# Side-chain requirements for a nanobody against the ribonuclease P protein component

The site considered here on the ribonuclease P protein component posed a mixed chemical problem. Its helices and loops presented charged side chains, histidines, small nonpolar residues and exposed backbone close together, so a binder had to reconcile hydrophobic packing with the needs of neighbouring polar groups. All structures and effects on binding were computed by a predictive model, not measured.

Target sequence: MVKLAFPRELRLLTPSHFTFVFQQPQRAGTPQITILGRLNELGHPRIGLTVAKKHVKRAHERNRIKRLTRESFRLHQHALPSMDFVVLVKKGVADLDNRALTEALEKLWRRHCRQAPAS

Starting nanobody: QGQLVESGGGLVQPGGSLRLSCADAGDDDDRLSMAWYRQAPGKERELVARIVEDRYQEYADFVKGRFTISRDNAKSTLYLQMNSLKPEDTAMYYCARNELTLDGEKYWGQGTRVTVSA

Co-folded model of the target and the binder:
Amino acid sequence: MVKLAFPRELRLLTPSHFTFVFQQPQRAGTPQITILGRLNELGHPRIGLTVAKKHVKRAHERNRIKRLTRESFRLHQHALPSMDFVVLVKKGVADLDNRALTEALEKLWRRHCRQAPAS
Amino acid sequence: QGQLVESGGGLVQPGGSLRLSCADAGDDDDRLSMAWYRQAPGKERELVARIVEDRYQEYADFVKGRFTISRDNAKSTLYLQMNSLKPEDTAMYYCARNELTLDGEKYWGQGTRVTVSA
């Protein structure tokens, strides 16, 4: 059985990690969520989240969105190319219930797989 | 859900070659991410190679350029070309389909045995 853990090495932790993605991303999005991605050389994907207060005012909603997003990444980590991903939420994301948010994230993961650069 | 059937394993001398095949009898719509894994006796399964779409490939470090993953979408078949085989490559080799579903489950074949010995 292949492990689905979410250890620290799967996370973008520093501003330079985020800047790396922003410099040359591939992009997929819905009206409420954008995921940026850029190939790394680590042999596994990583994720960083940006859930700005201006888009999601209530703390428990920001926490819900972060939790569901991390869970979706954790479950799909072995299907994804070895990319650094940045998840950017937009206006209206908090109006998505858990199923709608999870389905949106799956659609975006599929799009990133379809866009995967030649290696 | 479709069934994965591996073939092409066997006994080979060190330095030899084998080509593993994985027939995927299931629905083509969700074959975005596929992989080969292997398991030696007493060890955990480990990734050998994976392919995303037709053009992104990734290999475990121990492969060191000896193996090539590819697929033929017209035949719904995933391949692993294995060259310069070593005794430590002896294992059961499994095909996997990494579906992007809510549960994140992998779909496995039954495996094909590769034995590399003098």

Residues were numbered sequentially along each chain, without an antibody scheme. Every mutation was made in the nanobody and compared with the working design, the best variant up to that point.

## 1. L32D

L32D was predicted to be severely damaging. In CDR1, L32 had rested against target R110 and R114, whereas the mutant could not be placed reliably. Although aspartate complements arginine in charge, this position probably depended on nonpolar contact with the arginines' hydrocarbon segments.

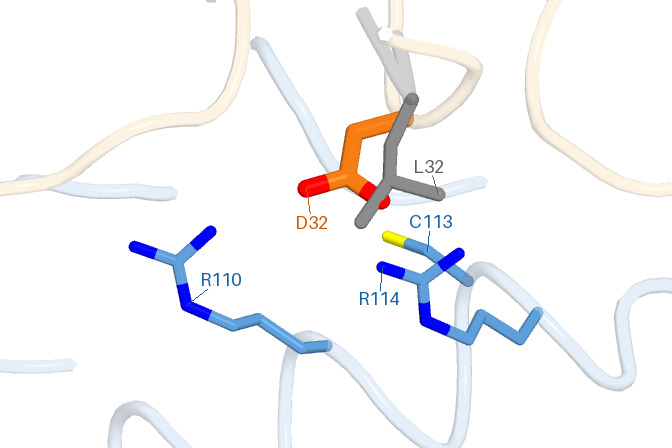
L32D overlaid on the earlier pose, with the old side chain gray, the new one orange, and target R110, C113 and R114 blue. Dashes in these pictures mark polar contacts in a single prediction; only those that persist from model to model count as bonds in the text.

## 2. D103S

Predicted affinity increased with D103S, which entered the working design. Both side chains at this CDR3 position only grazed target L75, so direct contact did not explain the gain. Elsewhere, binder V52 gained packing with target P81, and the backbone of binder T101 formed a hydrogen bond to target E106.

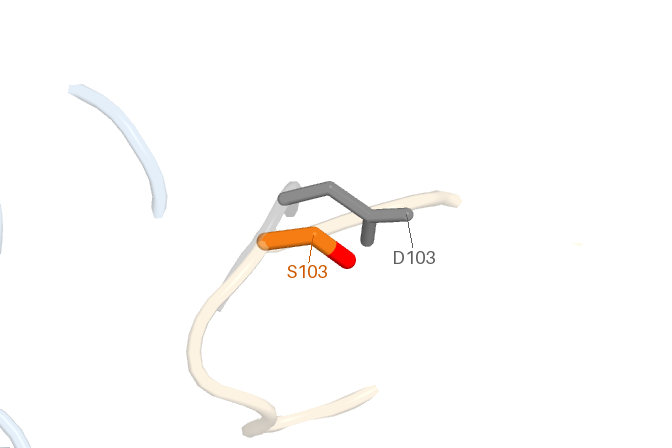
D103S, with no target residue near enough to be drawn.

## 3. L100K

The modelled interaction became much weaker with L100K. L100, in CDR3, had lain against target H76, A79, W109 and R110, with its backbone hydrogen-bonded to R110. No dependable binding mode emerged for lysine, plausibly because a charged, unbranched chain fitted poorly where leucine had packed.

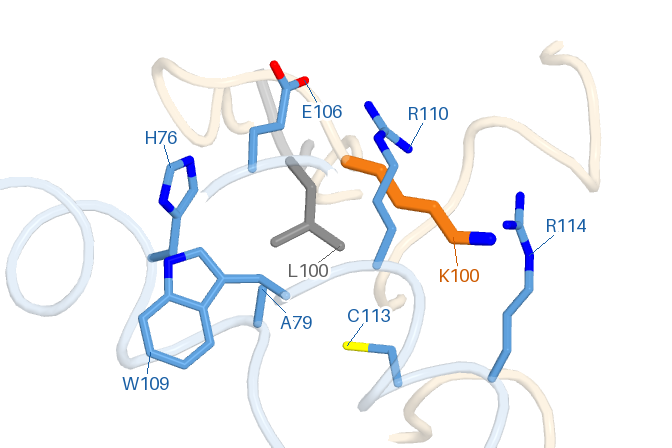
L100K overlaid on the earlier pose, among target residues including H76, A79, W109 and R110.

## 4. E99R

E99R was predicted to be advantageous and was carried forward. This CDR3 residue made only marginal contact with target H76 before and after. The charge reversal may have influenced the loop or longer-range electrostatics, but the contacts offered no explanation.

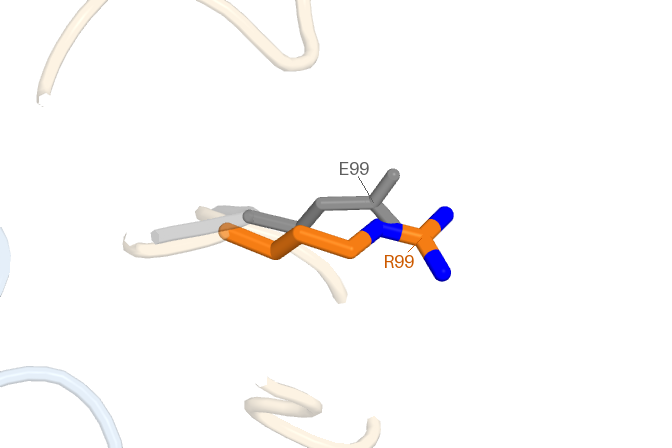
E99R, with no target residue within drawing distance.

## 5. L100R

L100R sharply decreased predicted affinity. Leucine's contacts with target H76, A79, R110 and C113 gave way to an uncertain complex. As with lysine, a long cationic side chain probably suited neither the available space nor the proximity of target R110.

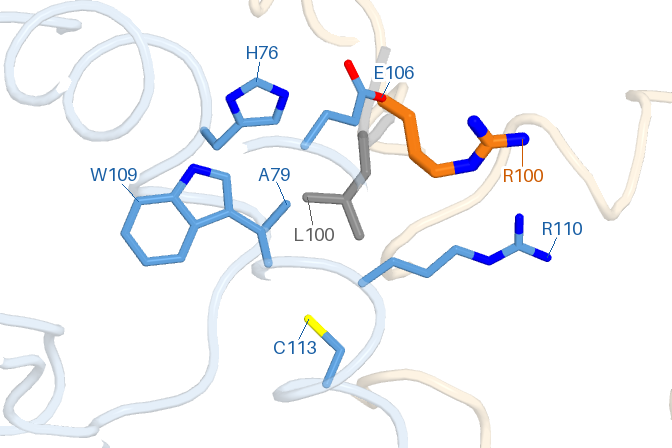
L100R with target H76, A79, E106, W109, R110 and C113.

## 6. R55E

R55E was predicted to be very harmful. In CDR2, R55 had hydrogen-bonded to the backbone of target R114 and A116, packed against P117 and A118, and bonded through its own backbone to S119. The mutant had no reliable placement, consistent with glutamate's inability to donate side-chain hydrogen bonds to backbone carbonyls.

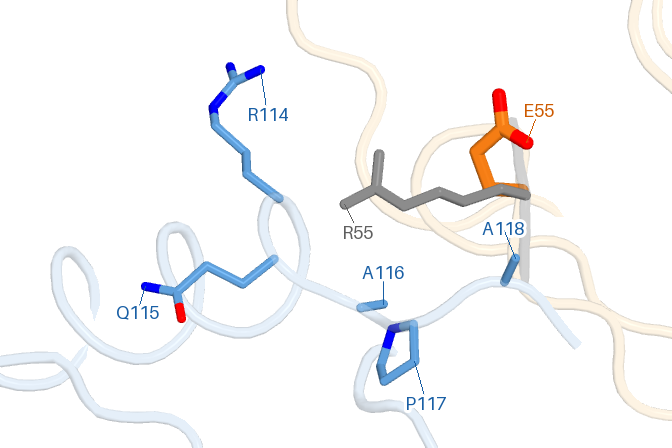
R55E overlaid on the earlier pose, beside target residues R114 to A118.

## 7. E53M

The modelled interaction grew stronger with E53M, and this mutant became the working design. Methionine at this CDR2 position gave up glutamate's salt bridge to target R114 but still lay against that residue, suggesting that nonpolar contact served better here than charge pairing. Binder V52 also gained contact with target A116, and binder K106 a hydrogen bond to target H78, while binder E58 lost its packing against target G43.

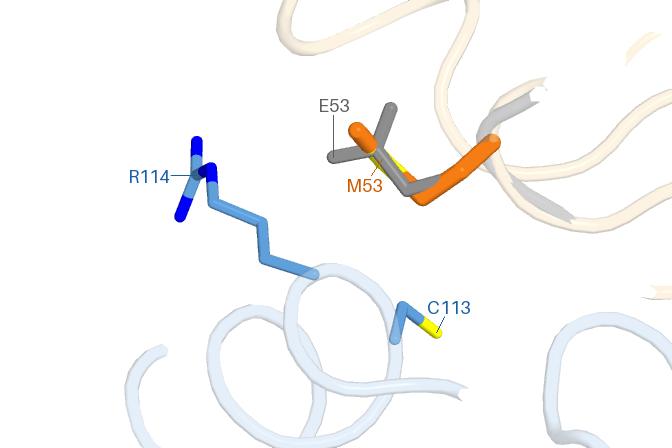
E53M beside target C113 and R114.

## 8. L100V

A large decrease in predicted affinity followed L100V. Leucine had reached target H76, A79 and R110, but with valine the complex was poorly defined. Hydrophobicity alone therefore seemed insufficient, perhaps because valine was too short to span these residues.

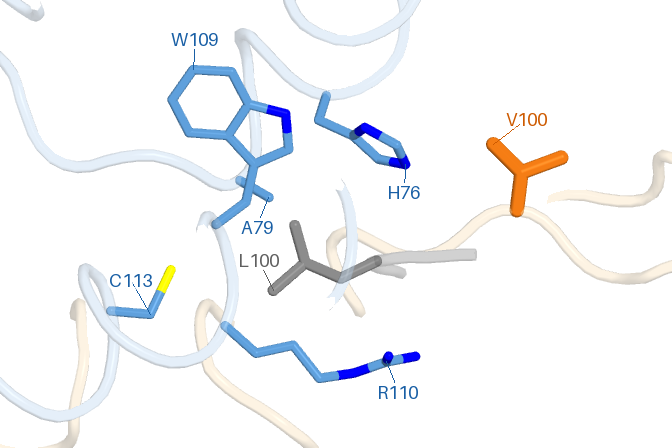
L100V overlaid on the earlier pose, with target H76, A79, W109, R110 and C113.

## 9. R55M

R55M was predicted to be strongly damaging. Arginine had bonded to the backbone of target R114 and A116 and lain along P117 and A118, and no trustworthy arrangement was found without it. Methionine is long and uncharged, so the result pointed to the missing guanidinium group as the deficit it shared with glutamate.

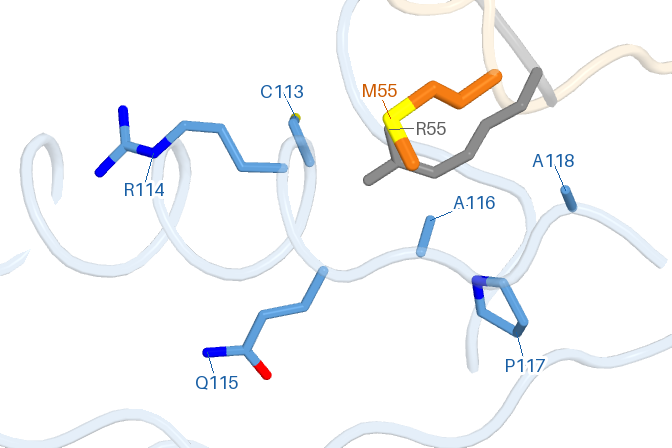
R55M alongside target residues C113 to A118.

## 10. L32I

L32I was predicted to be tolerated, with no clear change, so the working design kept leucine. Isoleucine preserved the contacts with target R110 and R114 and added C113. Binder E58 regained contact with target G43, while binder V52 lost target A116. An aliphatic side chain of the same size apparently served equally well.

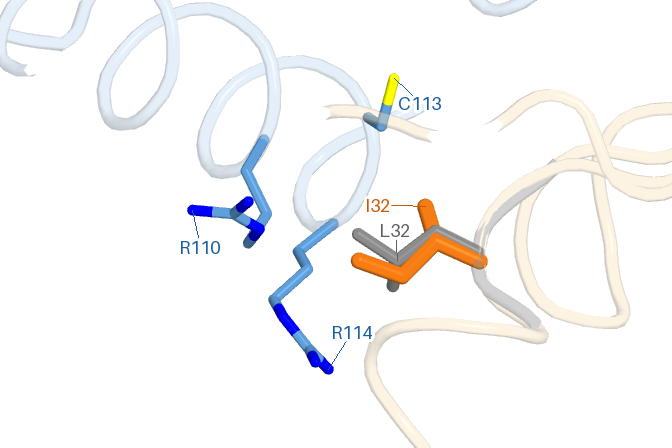
L32I with target R110, C113 and R114.

## 11. M53F

Predicted affinity was essentially unchanged by M53F, and methionine was retained. Phenylalanine likewise rested on target R114, suggesting latitude in the shape of this nonpolar contact. Binder D29 gained packing against target R110, and binder V52 exchanged target A116 for P81, but binder R55 lost hydrogen bonds to the backbone of target R114 and S119.

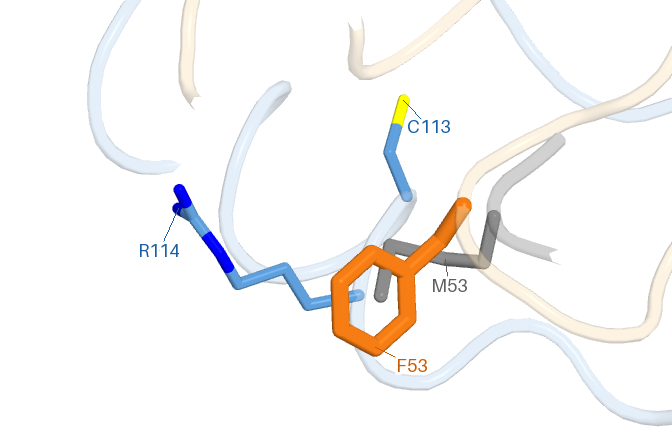
M53F beside target C113 and R114.

## 12. L32F

L32F made the modelled interaction far weaker. Unlike leucine, which had lain against target R110 and R114, phenylalanine held no persistent contact. The salt bridge from binder D29 to target R114 disappeared, as did the packing of binder V52 and R55 against target A116 and P117, respectively. The ring was probably too bulky for this position.

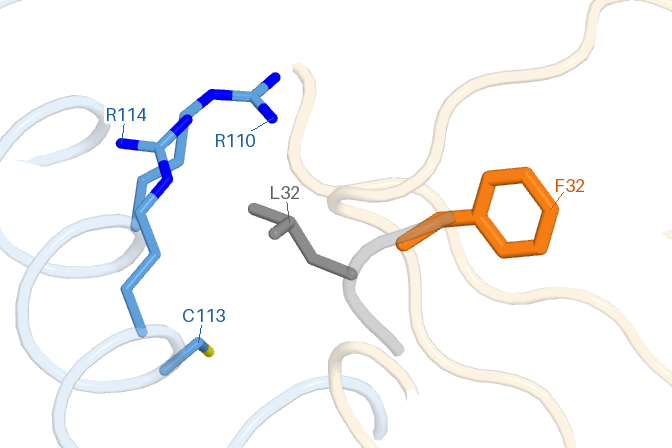
L32F with target R110, C113 and R114.

## 13. L100Y

L100Y was predicted to be highly damaging. Leucine's fit against target H76, A79 and R110 was not reproduced in any convincing complex. The space that valine seemed to underfill was probably unable to accommodate a rigid aromatic ring.

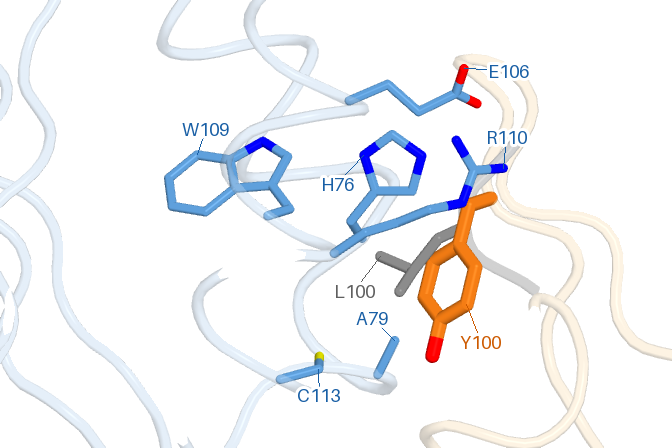
L100Y overlaid on the earlier pose, among target residues including H76, A79 and R110.

## 14. L100Q

With L100Q, predicted affinity fell steeply. The nanobody's position became uncertain once leucine no longer met target H76, A79 and R110. Glutamine is close to leucine in size but ends in a polar amide, which suggested that nonpolar character mattered alongside shape.

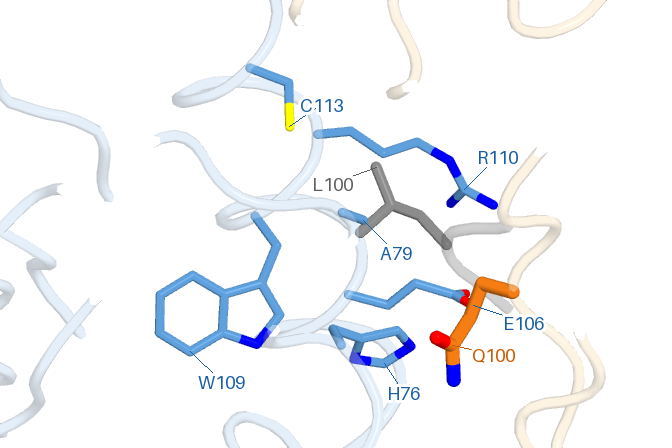
L100Q overlaid on the earlier pose, near target residues including H76, A79 and R110.

## 15. V52W

V52W greatly weakened the modelled interaction. V52, in CDR2, had nestled against target C113 and A116, whereas the tryptophan mutant adopted no well-supported orientation. The much larger indole probably crowded this part of the interface.

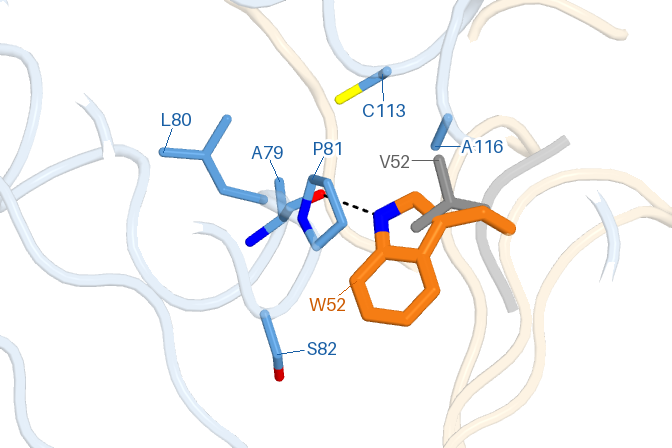
V52W overlaid on the earlier pose, with target A79 to S82, C113 and A116.

## 16. E58L

E58L was predicted to be markedly harmful. Glutamate at this CDR2 position had hydrogen-bonded to target S82, and the mutant yielded no credible complex. Leucine's side chain cannot form that bond, although the loss of charge may also have contributed.

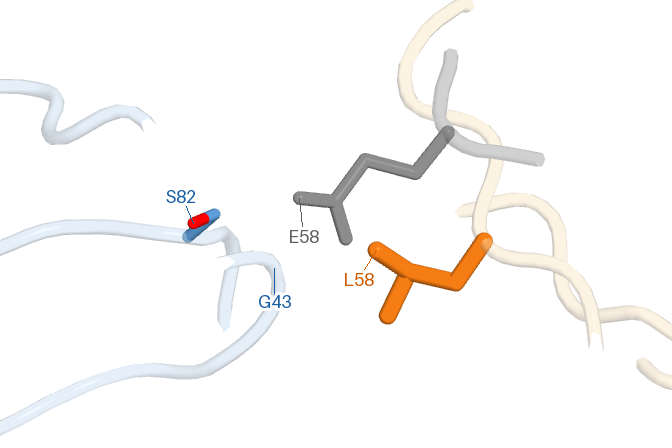
E58L overlaid on the earlier pose, beside target G43 and S82.

## The resulting design and the preferences of the site

The best design overall carried E53M/E99R/D103S. Its predicted binding was far better than that of the starting nanobody, and its interface was modelled with confidence.

Final sequence: QGQLVESGGGLVQPGGSLRLSCADAGDDDDRLSMAWYRQAPGKERELVARIVMDRYQEYADFVKGRFTISRDNAKSTLYLQMNSLKPEDTAMYYCARNRLTLSGEKYWGQGTRVTVSA

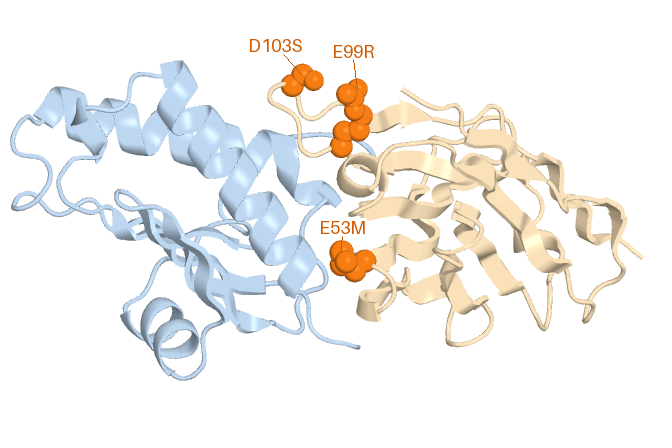
The whole final complex, with the target pale blue, the nanobody pale orange and the E53M/E99R/D103S side chains as orange spheres.

The predictions favoured a binder that met the target's helices with closely sized aliphatic side chains: leucine at position 100, leucine or isoleucine at 32, and a compact valine at 52. Binder position 53 was more permissive in shape, with methionine or phenylalanine preferred to glutamate against target R114. The target's loops appeared to call for specific polar partners, namely binder R55 for the backbone near the C-terminus and binder E58 for target S82. At the margin of the interface, binder R99 and S103 were favoured for reasons the contacts left open.

The predictions argued against charged, polar, shorter or aromatic replacements at binder position 100, aspartate or phenylalanine at 32, great bulk at 52, and removal of the hydrogen-bonding groups at 55 and 58. Beside target R110 and R114, they generally favoured a well-fitted nonpolar side chain over an acidic one at the positions tested.